Client: What is the target, and how does the starting design sit on it?

Consultant: The target is molybdopterin converting factor subunit 1 from Marinomonas, and the binder is a 71-residue minibinder.

Target sequence: MHKLDVVFFASLRESLGKEKVTIELDKVTSIEEIKQAVASLLDNPDPLFEEGIQASIDYNFARDSSKVDPESVKEVAFFPPVTGG

Starting design: MSPEERDEEREYLLYQIQMLRQMIYIVRGDVKELKRKGADPATIRYFERFLERLKEPAKEYIEELKELEAQ

In silico complex, binder last:
Amino acid sequence: MHKLDVVFFASLRESLGKEKVTIELDKVTSIEEIKQAVASLLDNPDPLFEEGIQASIDYNFARDSSKVDPESVKEVAFFPPVTGG
Amino acid sequence: MSPEERDEEREYLLYQIQMLRQMIYIVRGDVKELKRKGADPATIRYFERFLERLKEPAKEYIEELKELEAQ
């Protein structure tokens, strides 16, 4: 089991009502799967699943299909859609 | 590298740079808002470090693009 910090920025943080959650992973897990795991910890997870939500793995752009190896990655972040885009 | 492969690599690099610039813009605005609201200093420092860390891969992709264009 490895801890992963999941951080939310800007209007996404405000909509979700949390700036960070911590989850535990024991295997390589996709960003899509991480969203699902995080959703179970949120009162209102809907904003996390809006079109245009972007993610980072270790400060680099990531797609929903991107994989997180919990042995080496300690932080994932989600960003709100860019206004108008 | 074929012309088609070069075009694909160029598009890939430009897209990565665009996405990172959007993230940097978002985090920079978030830092300003946290400072304006008088948020906890440790939280502000965390976001400031996050902002600086995002610039690292952006710089690397920009250098890769310059190298690709110099071929």

Every structure and effect here is a computational prediction about the interface, not a measurement. The binder lays two helices across the target's strands and neighboring loops. Helix 1 runs from target F61 past F79 to A10 and R13, while helix 2 covers target F9, Y59 and E75. Each step is compared with the template, the best design so far.

Client: The first step is Y12D/Y61F. Binder Y12 has no steady contact, and binder Y61 just grazes target N60. What happens?

Consultant: The pair is predicted to be neutral, so the template stays. D12 forms a salt bridge with target R63, and the new phenylalanine still grazes N60. A charge pair at the edge may gain little over contact with water.

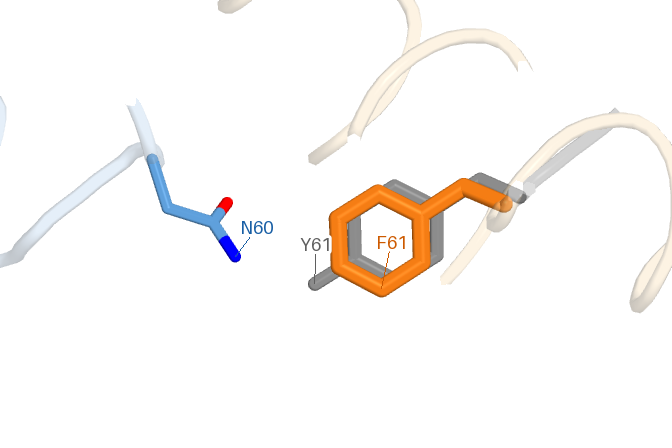
Binder Y61F beside target N60, with the old side chain gray, the new one orange and the target blue. In every panel, a dashed line is a polar contact in that particular model; the text goes by what most predictions agree on, which may be fewer bonds.

Client: What about I26L/F50L? I26 rests on target F79 and P80, and F50 on target F9, Y59, E75, A77 and F79.

Consultant: This is predicted to be strongly deleterious, and the binder has no reliable placement. Both replacements stay hydrophobic, so side-chain shape probably matters at one or both sites.

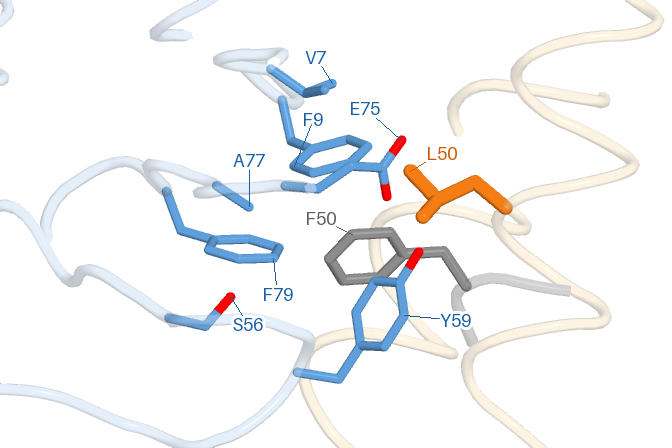
Binder F50L near target F9, Y59, A77 and F79.

Client: And F50A/L54I? F50 sits in that largely aromatic patch, and L54 leans on target Y59.

Consultant: The predicted effect is severely deleterious, with no trustworthy pose. Alanine would leave the ring's space empty, and branched isoleucine may fit differently against Y59, but their shares cannot be separated.

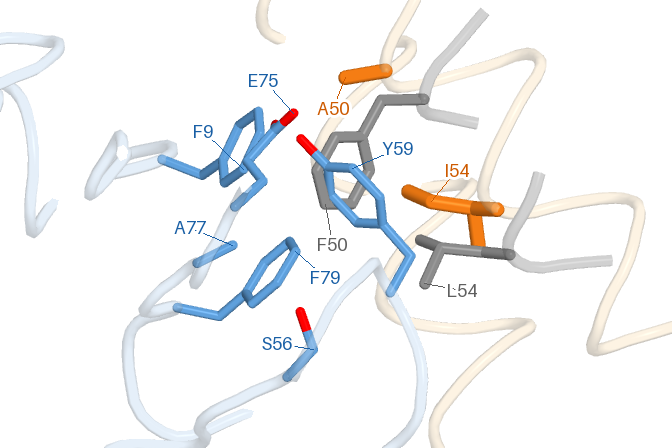
Binder F50A/L54I with target F9, Y59 and F79.

Client: Next is Y15L/T43H. Y15 lies against target F61, and T43 only brushes target E19.

Consultant: That is predicted to be beneficial and becomes the template. L15 keeps the F61 contact, H43 hydrogen-bonds to E19, and binder F47 now reaches E19 too. Histidine's longer reach may help, or leucine may suit the target's ring better.

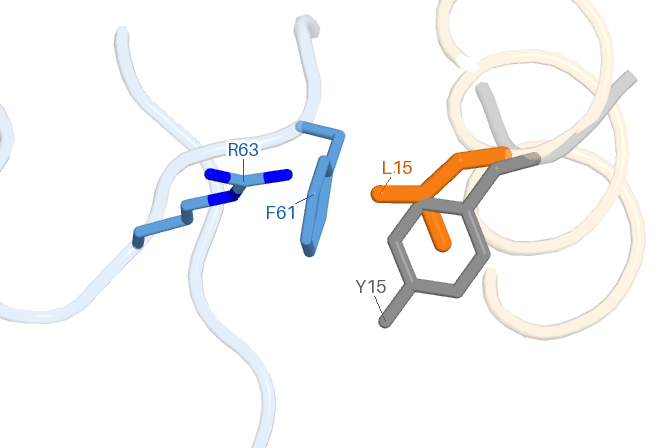
Binder Y15L beside target F61 and R63.

Client: How does Q16Y/L54R fare? Q16 skims target F61, and L54 contacts target Y59.

Consultant: It is predicted to be highly deleterious, and the pose becomes uncertain. A charge in place of leucine could spoil the packing on Y59, or the bulky tyrosine could crowd F61.

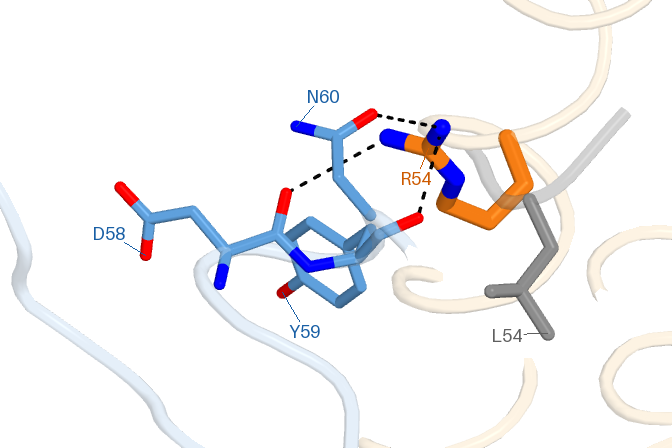
Binder L54R near target D58, Y59 and N60.

Client: Consider L15M/V27A. L15 touches target F61, and V27 touches target F9.

Consultant: The prediction is deleterious. Both contacts persist and a few others appear, but binder F50 loses target F79 and binder P57 loses target N60. Shrinking valine may loosen the central packing, though the more flexible methionine could also contribute.

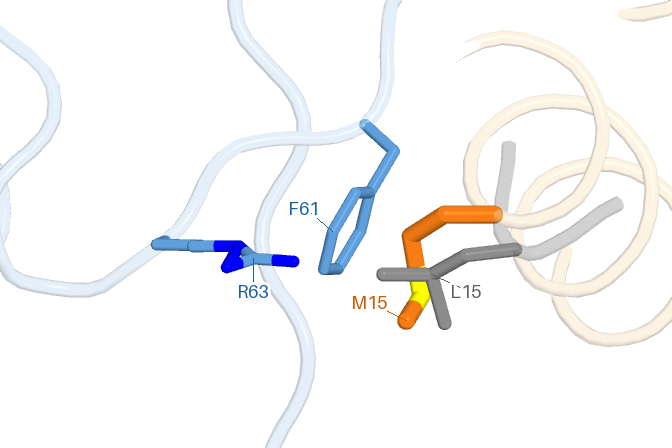
Binder L15M next to target F61 and R63.

Client: What of I26D/F50Y? I26 covers target F79 and P80, while F50 nestles among target F9, Y59, E75, A77 and F79.

Consultant: Together they are predicted to be strongly deleterious. D26 touches target A10 and F79 but not P80. Y50 hydrogen-bonds to target S56 and loses F79. Putting polar groups into a greasy patch probably costs more than that bond returns.

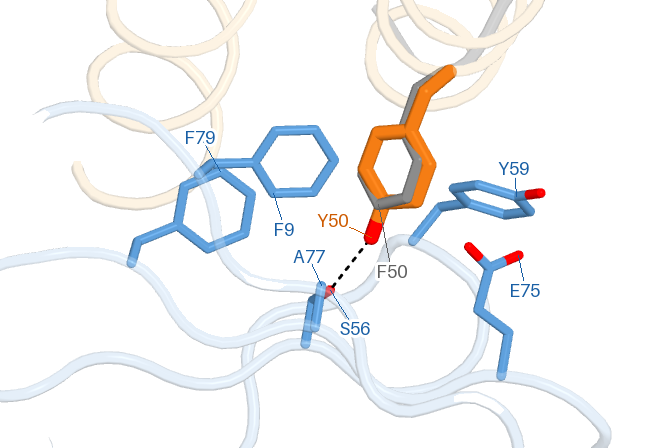
Binder F50Y among target F9, S56, Y59 and F79.

Client: Now Y12E/P57A. Y12 makes no lasting contact, and P57 sits against target N60.

Consultant: This step is predicted to be beneficial, and both replacements enter the template. E12 pairs with target R63, A57 lightly touches target Y59 and N60, and binder Q16 now packs against target F61 and hydrogen-bonds to its backbone. Since D12 made a similar salt bridge without evident gain, relieving helix 2 of a proline is a plausible, though untested, explanation.

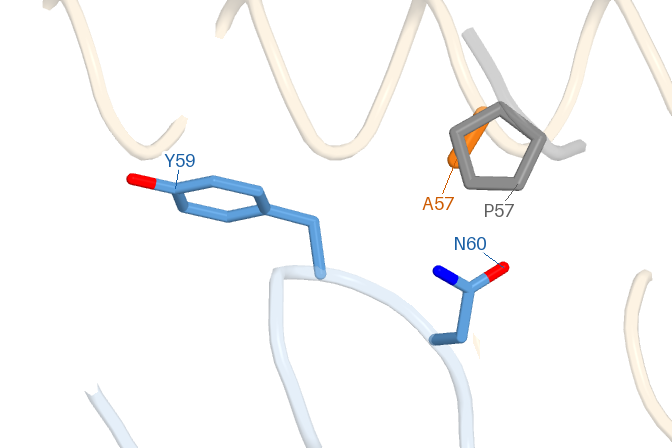
Binder P57A beside target Y59 and N60.

Client: What does R53Y/Y61F do? In this template, R53 packs and hydrogen-bonds with target Y59, and binder Y61 does the same with target N60.

Consultant: It is predicted to be deleterious. Y53 still lies on Y59 and the phenylalanine grazes N60, but both hydrogen bonds go, as does the one from binder Q16. Y61F was tolerated earlier, which casts suspicion on R53Y, although the template has since changed.

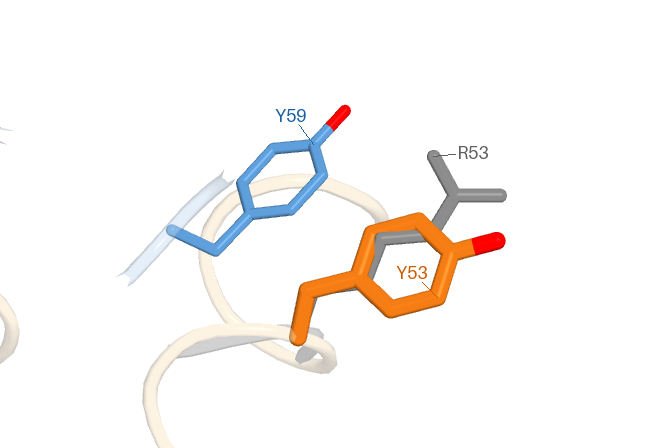
Binder R53Y against target Y59.

Client: Then F47T/E60R? F47 contacts target F9 and E19, and binder E60 has no regular partner.

Consultant: The predicted effect is beneficial, making this the new template. T47 keeps F9, while R60 also finds no steady partner. Binder V27 gains target F79, binder H43 gains target R13, and binder Y46 gains target F9. A smaller residue at 47 may let its neighbors settle closer, and arginine may suit this acidic target at longer range.

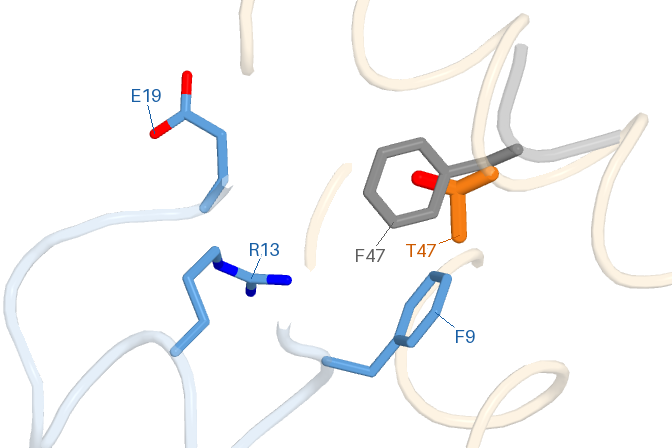
Binder F47T near target F9, R13 and E19.

Client: How about F50K/L54R? F50 now meets target F9, Y59, A77 and F79, and L54 meets target Y59.

Consultant: These are predicted to be severely deleterious, leaving no dependable pose. Both put a positive charge where a hydrophobic side chain was packed, which is probably costly whatever the target's overall charge.

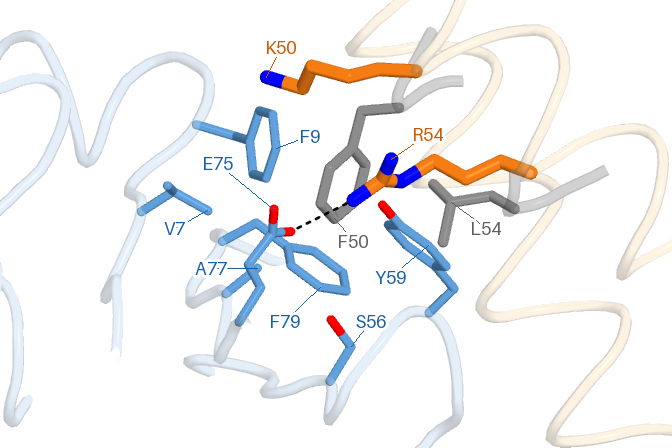
Binder F50K/L54R with target F9, Y59, A77 and F79.

Client: And D30M/F50W? D30 forms a salt bridge with target R13 and a hydrogen bond to the backbone of target A10. F50 occupies its aromatic patch.

Consultant: A large deleterious effect is predicted. M30 rests on target F9 and R13 but makes neither polar link. W50 picks up target E75 and loses F79. The lost links, an oversized ring or both could be responsible.

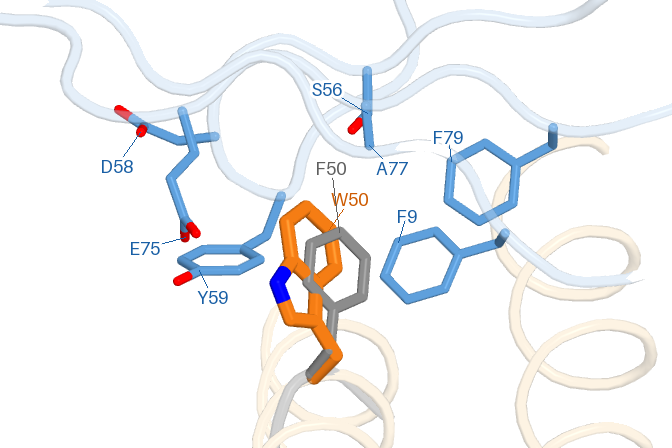
Binder F50W among target F9, Y59, E75 and F79.

Client: What happens with M23D/A57D? M23 lies across target S56, F61 and F79, and A57 touches target Y59.

Consultant: The pair is predicted to be strongly deleterious, and no convincing placement emerges. Aspartate is short and charged, so it would likely give up water without replacing the packing against those rings.

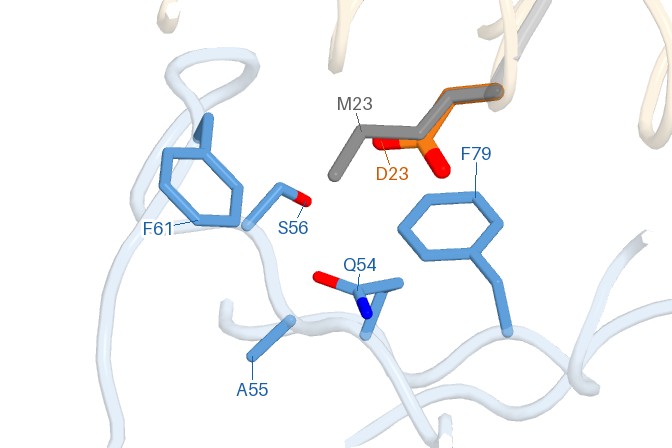
Binder M23D laid onto the template's pose, near target S56, F61 and F79.

Client: Take Q16M/T47D. Q16 packs on target F61 and bonds to its backbone, while T47 touches target F9.

Consultant: This is predicted to be deleterious. M16 retains the packing but cannot donate the hydrogen bond. D47 still touches F9, but binder Y46 no longer does. The missing bond may matter, as may an acid placed beside a ring and near target E19.

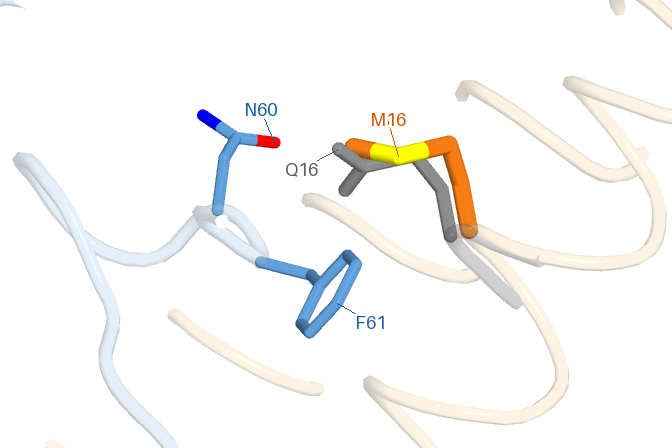
Binder Q16M beside target N60 and F61.

Client: What about L15Y/H43T, which restores two starting residues? L15 rests on target F61, and H43 on target R13 and E19.

Consultant: The reversal is predicted to be deleterious. Y15 touches target F61 and R63, and T43 hydrogen-bonds to E19 but loses R13. This supports the L15 and H43 pairing without showing which matters more. Since threonine can also bond to E19, that bond alone is unlikely to explain the preference.

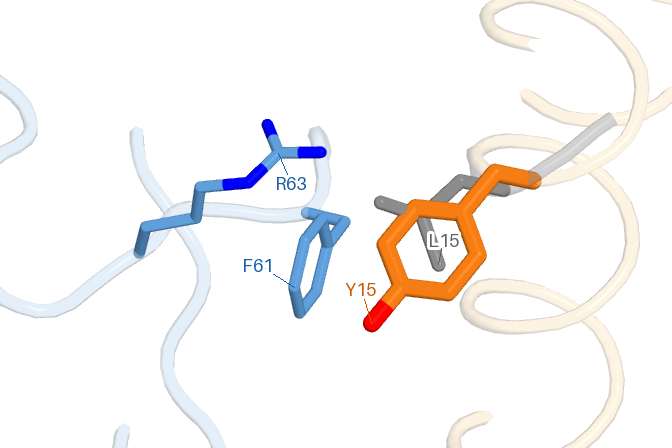
Binder L15Y next to target F61 and R63.

Client: Next is L34H/F50N. L34 brushes target R13, and F50 contacts target F9, Y59, A77 and F79.

Consultant: The prediction is strongly deleterious. H34 remains marginal at R13, while N50 keeps only F9 and Y59. Binder Y46 and T47 also lose target F9. The small, polar asparagine is the likelier cause, as it seems unable to fill the patch.

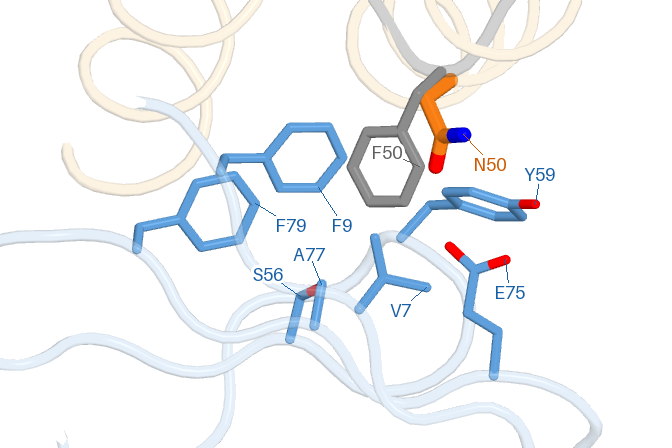
Binder F50N with target F9, Y59, A77 and F79.

Client: And E12K/Y61F? E12 has its salt bridge with target R63, and binder Y61 packs and hydrogen-bonds with target N60.

Consultant: They are predicted to be neutral, and the template is unchanged. K12 has no stable partner, and the phenylalanine packs on N60 without a hydrogen bond. Both polar links therefore look dispensable, probably because they lie at the rim.

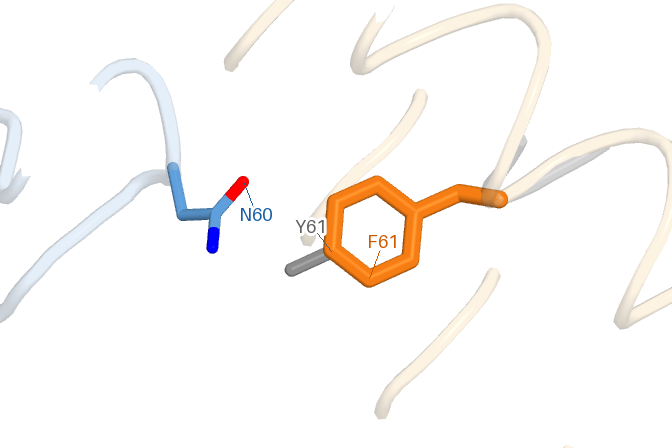
Binder Y61F alongside target N60.

Client: How does H43N/F50L do? H43 lies against target R13 and E19, and F50 against target F9, Y59, A77 and F79.

Consultant: It is predicted to be highly deleterious. N43 hydrogen-bonds to E19 but leaves R13. L50 keeps the three rings but misses A77, and binder V27 loses target F9. Leucine may be too small to fill the site, though losing histidine could add to the cost.

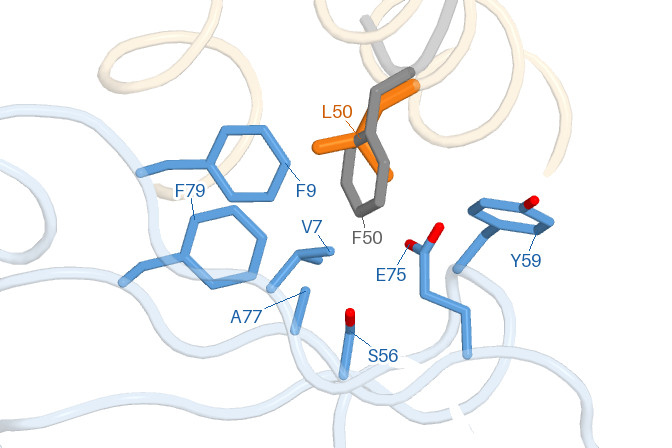
Binder F50L amid target F9, Y59, A77 and F79.

Client: What of V27Y/F50L? V27 touches target F9 and F79, both of which F50 also contacts.

Consultant: This is predicted to be severely deleterious, with no credible pose. A ring added on helix 1 does not appear to make up for the one removed from helix 2, and it may crowd the interface.

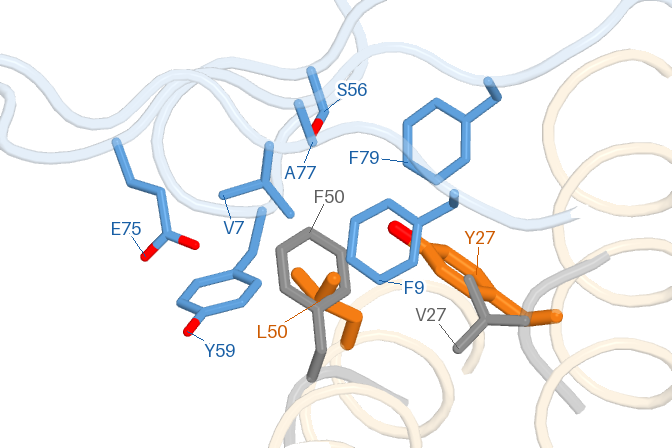
Binder V27Y/F50L near target F9, Y59 and F79.

Client: Which design is best overall?

Consultant: The template carrying Y12E/Y15L/T43H/F47T/P57A/E60R. It is predicted to be far better than the start, with a confidently modelled interface.

Final design: MSPEERDEEREELLLQIQMLRQMIYIVRGDVKELKRKGADPAHIRYTERFLERLKEAAKRYIEELKELEAQ

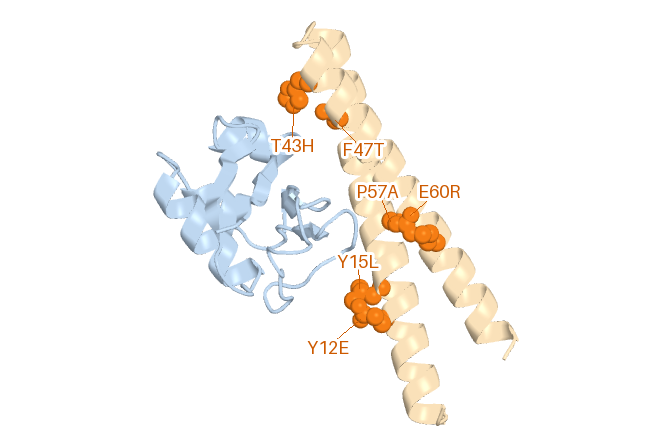
The whole final complex, with the target pale blue, the binder pale orange and the changed side chains as orange spheres.

Client: So what does this target want from a binder?

Consultant: The predictions favor close hydrophobic packing over target F9, Y59, F61 and F79, supplied by binder M23, I26, V27, F50 and L54. Phenylalanine at 50 has the strongest case: every step replacing it is predicted to be strongly deleterious, though each also changes another residue.

Around that core, they favor binder Q16 donating a hydrogen bond to the backbone of target F61, binder D30 pairing with target R13, and binder R53 against target Y59. They also favor leucine at binder position 15, histidine at 43, compact uncharged threonine at 47 and alanine at 57, all adopted in paired replacements. Binder positions 12 and 61 look more forgiving.

They disfavor charged or polar groups in the core, resizing its side chains, and trading away packing for an extra hydrogen bond.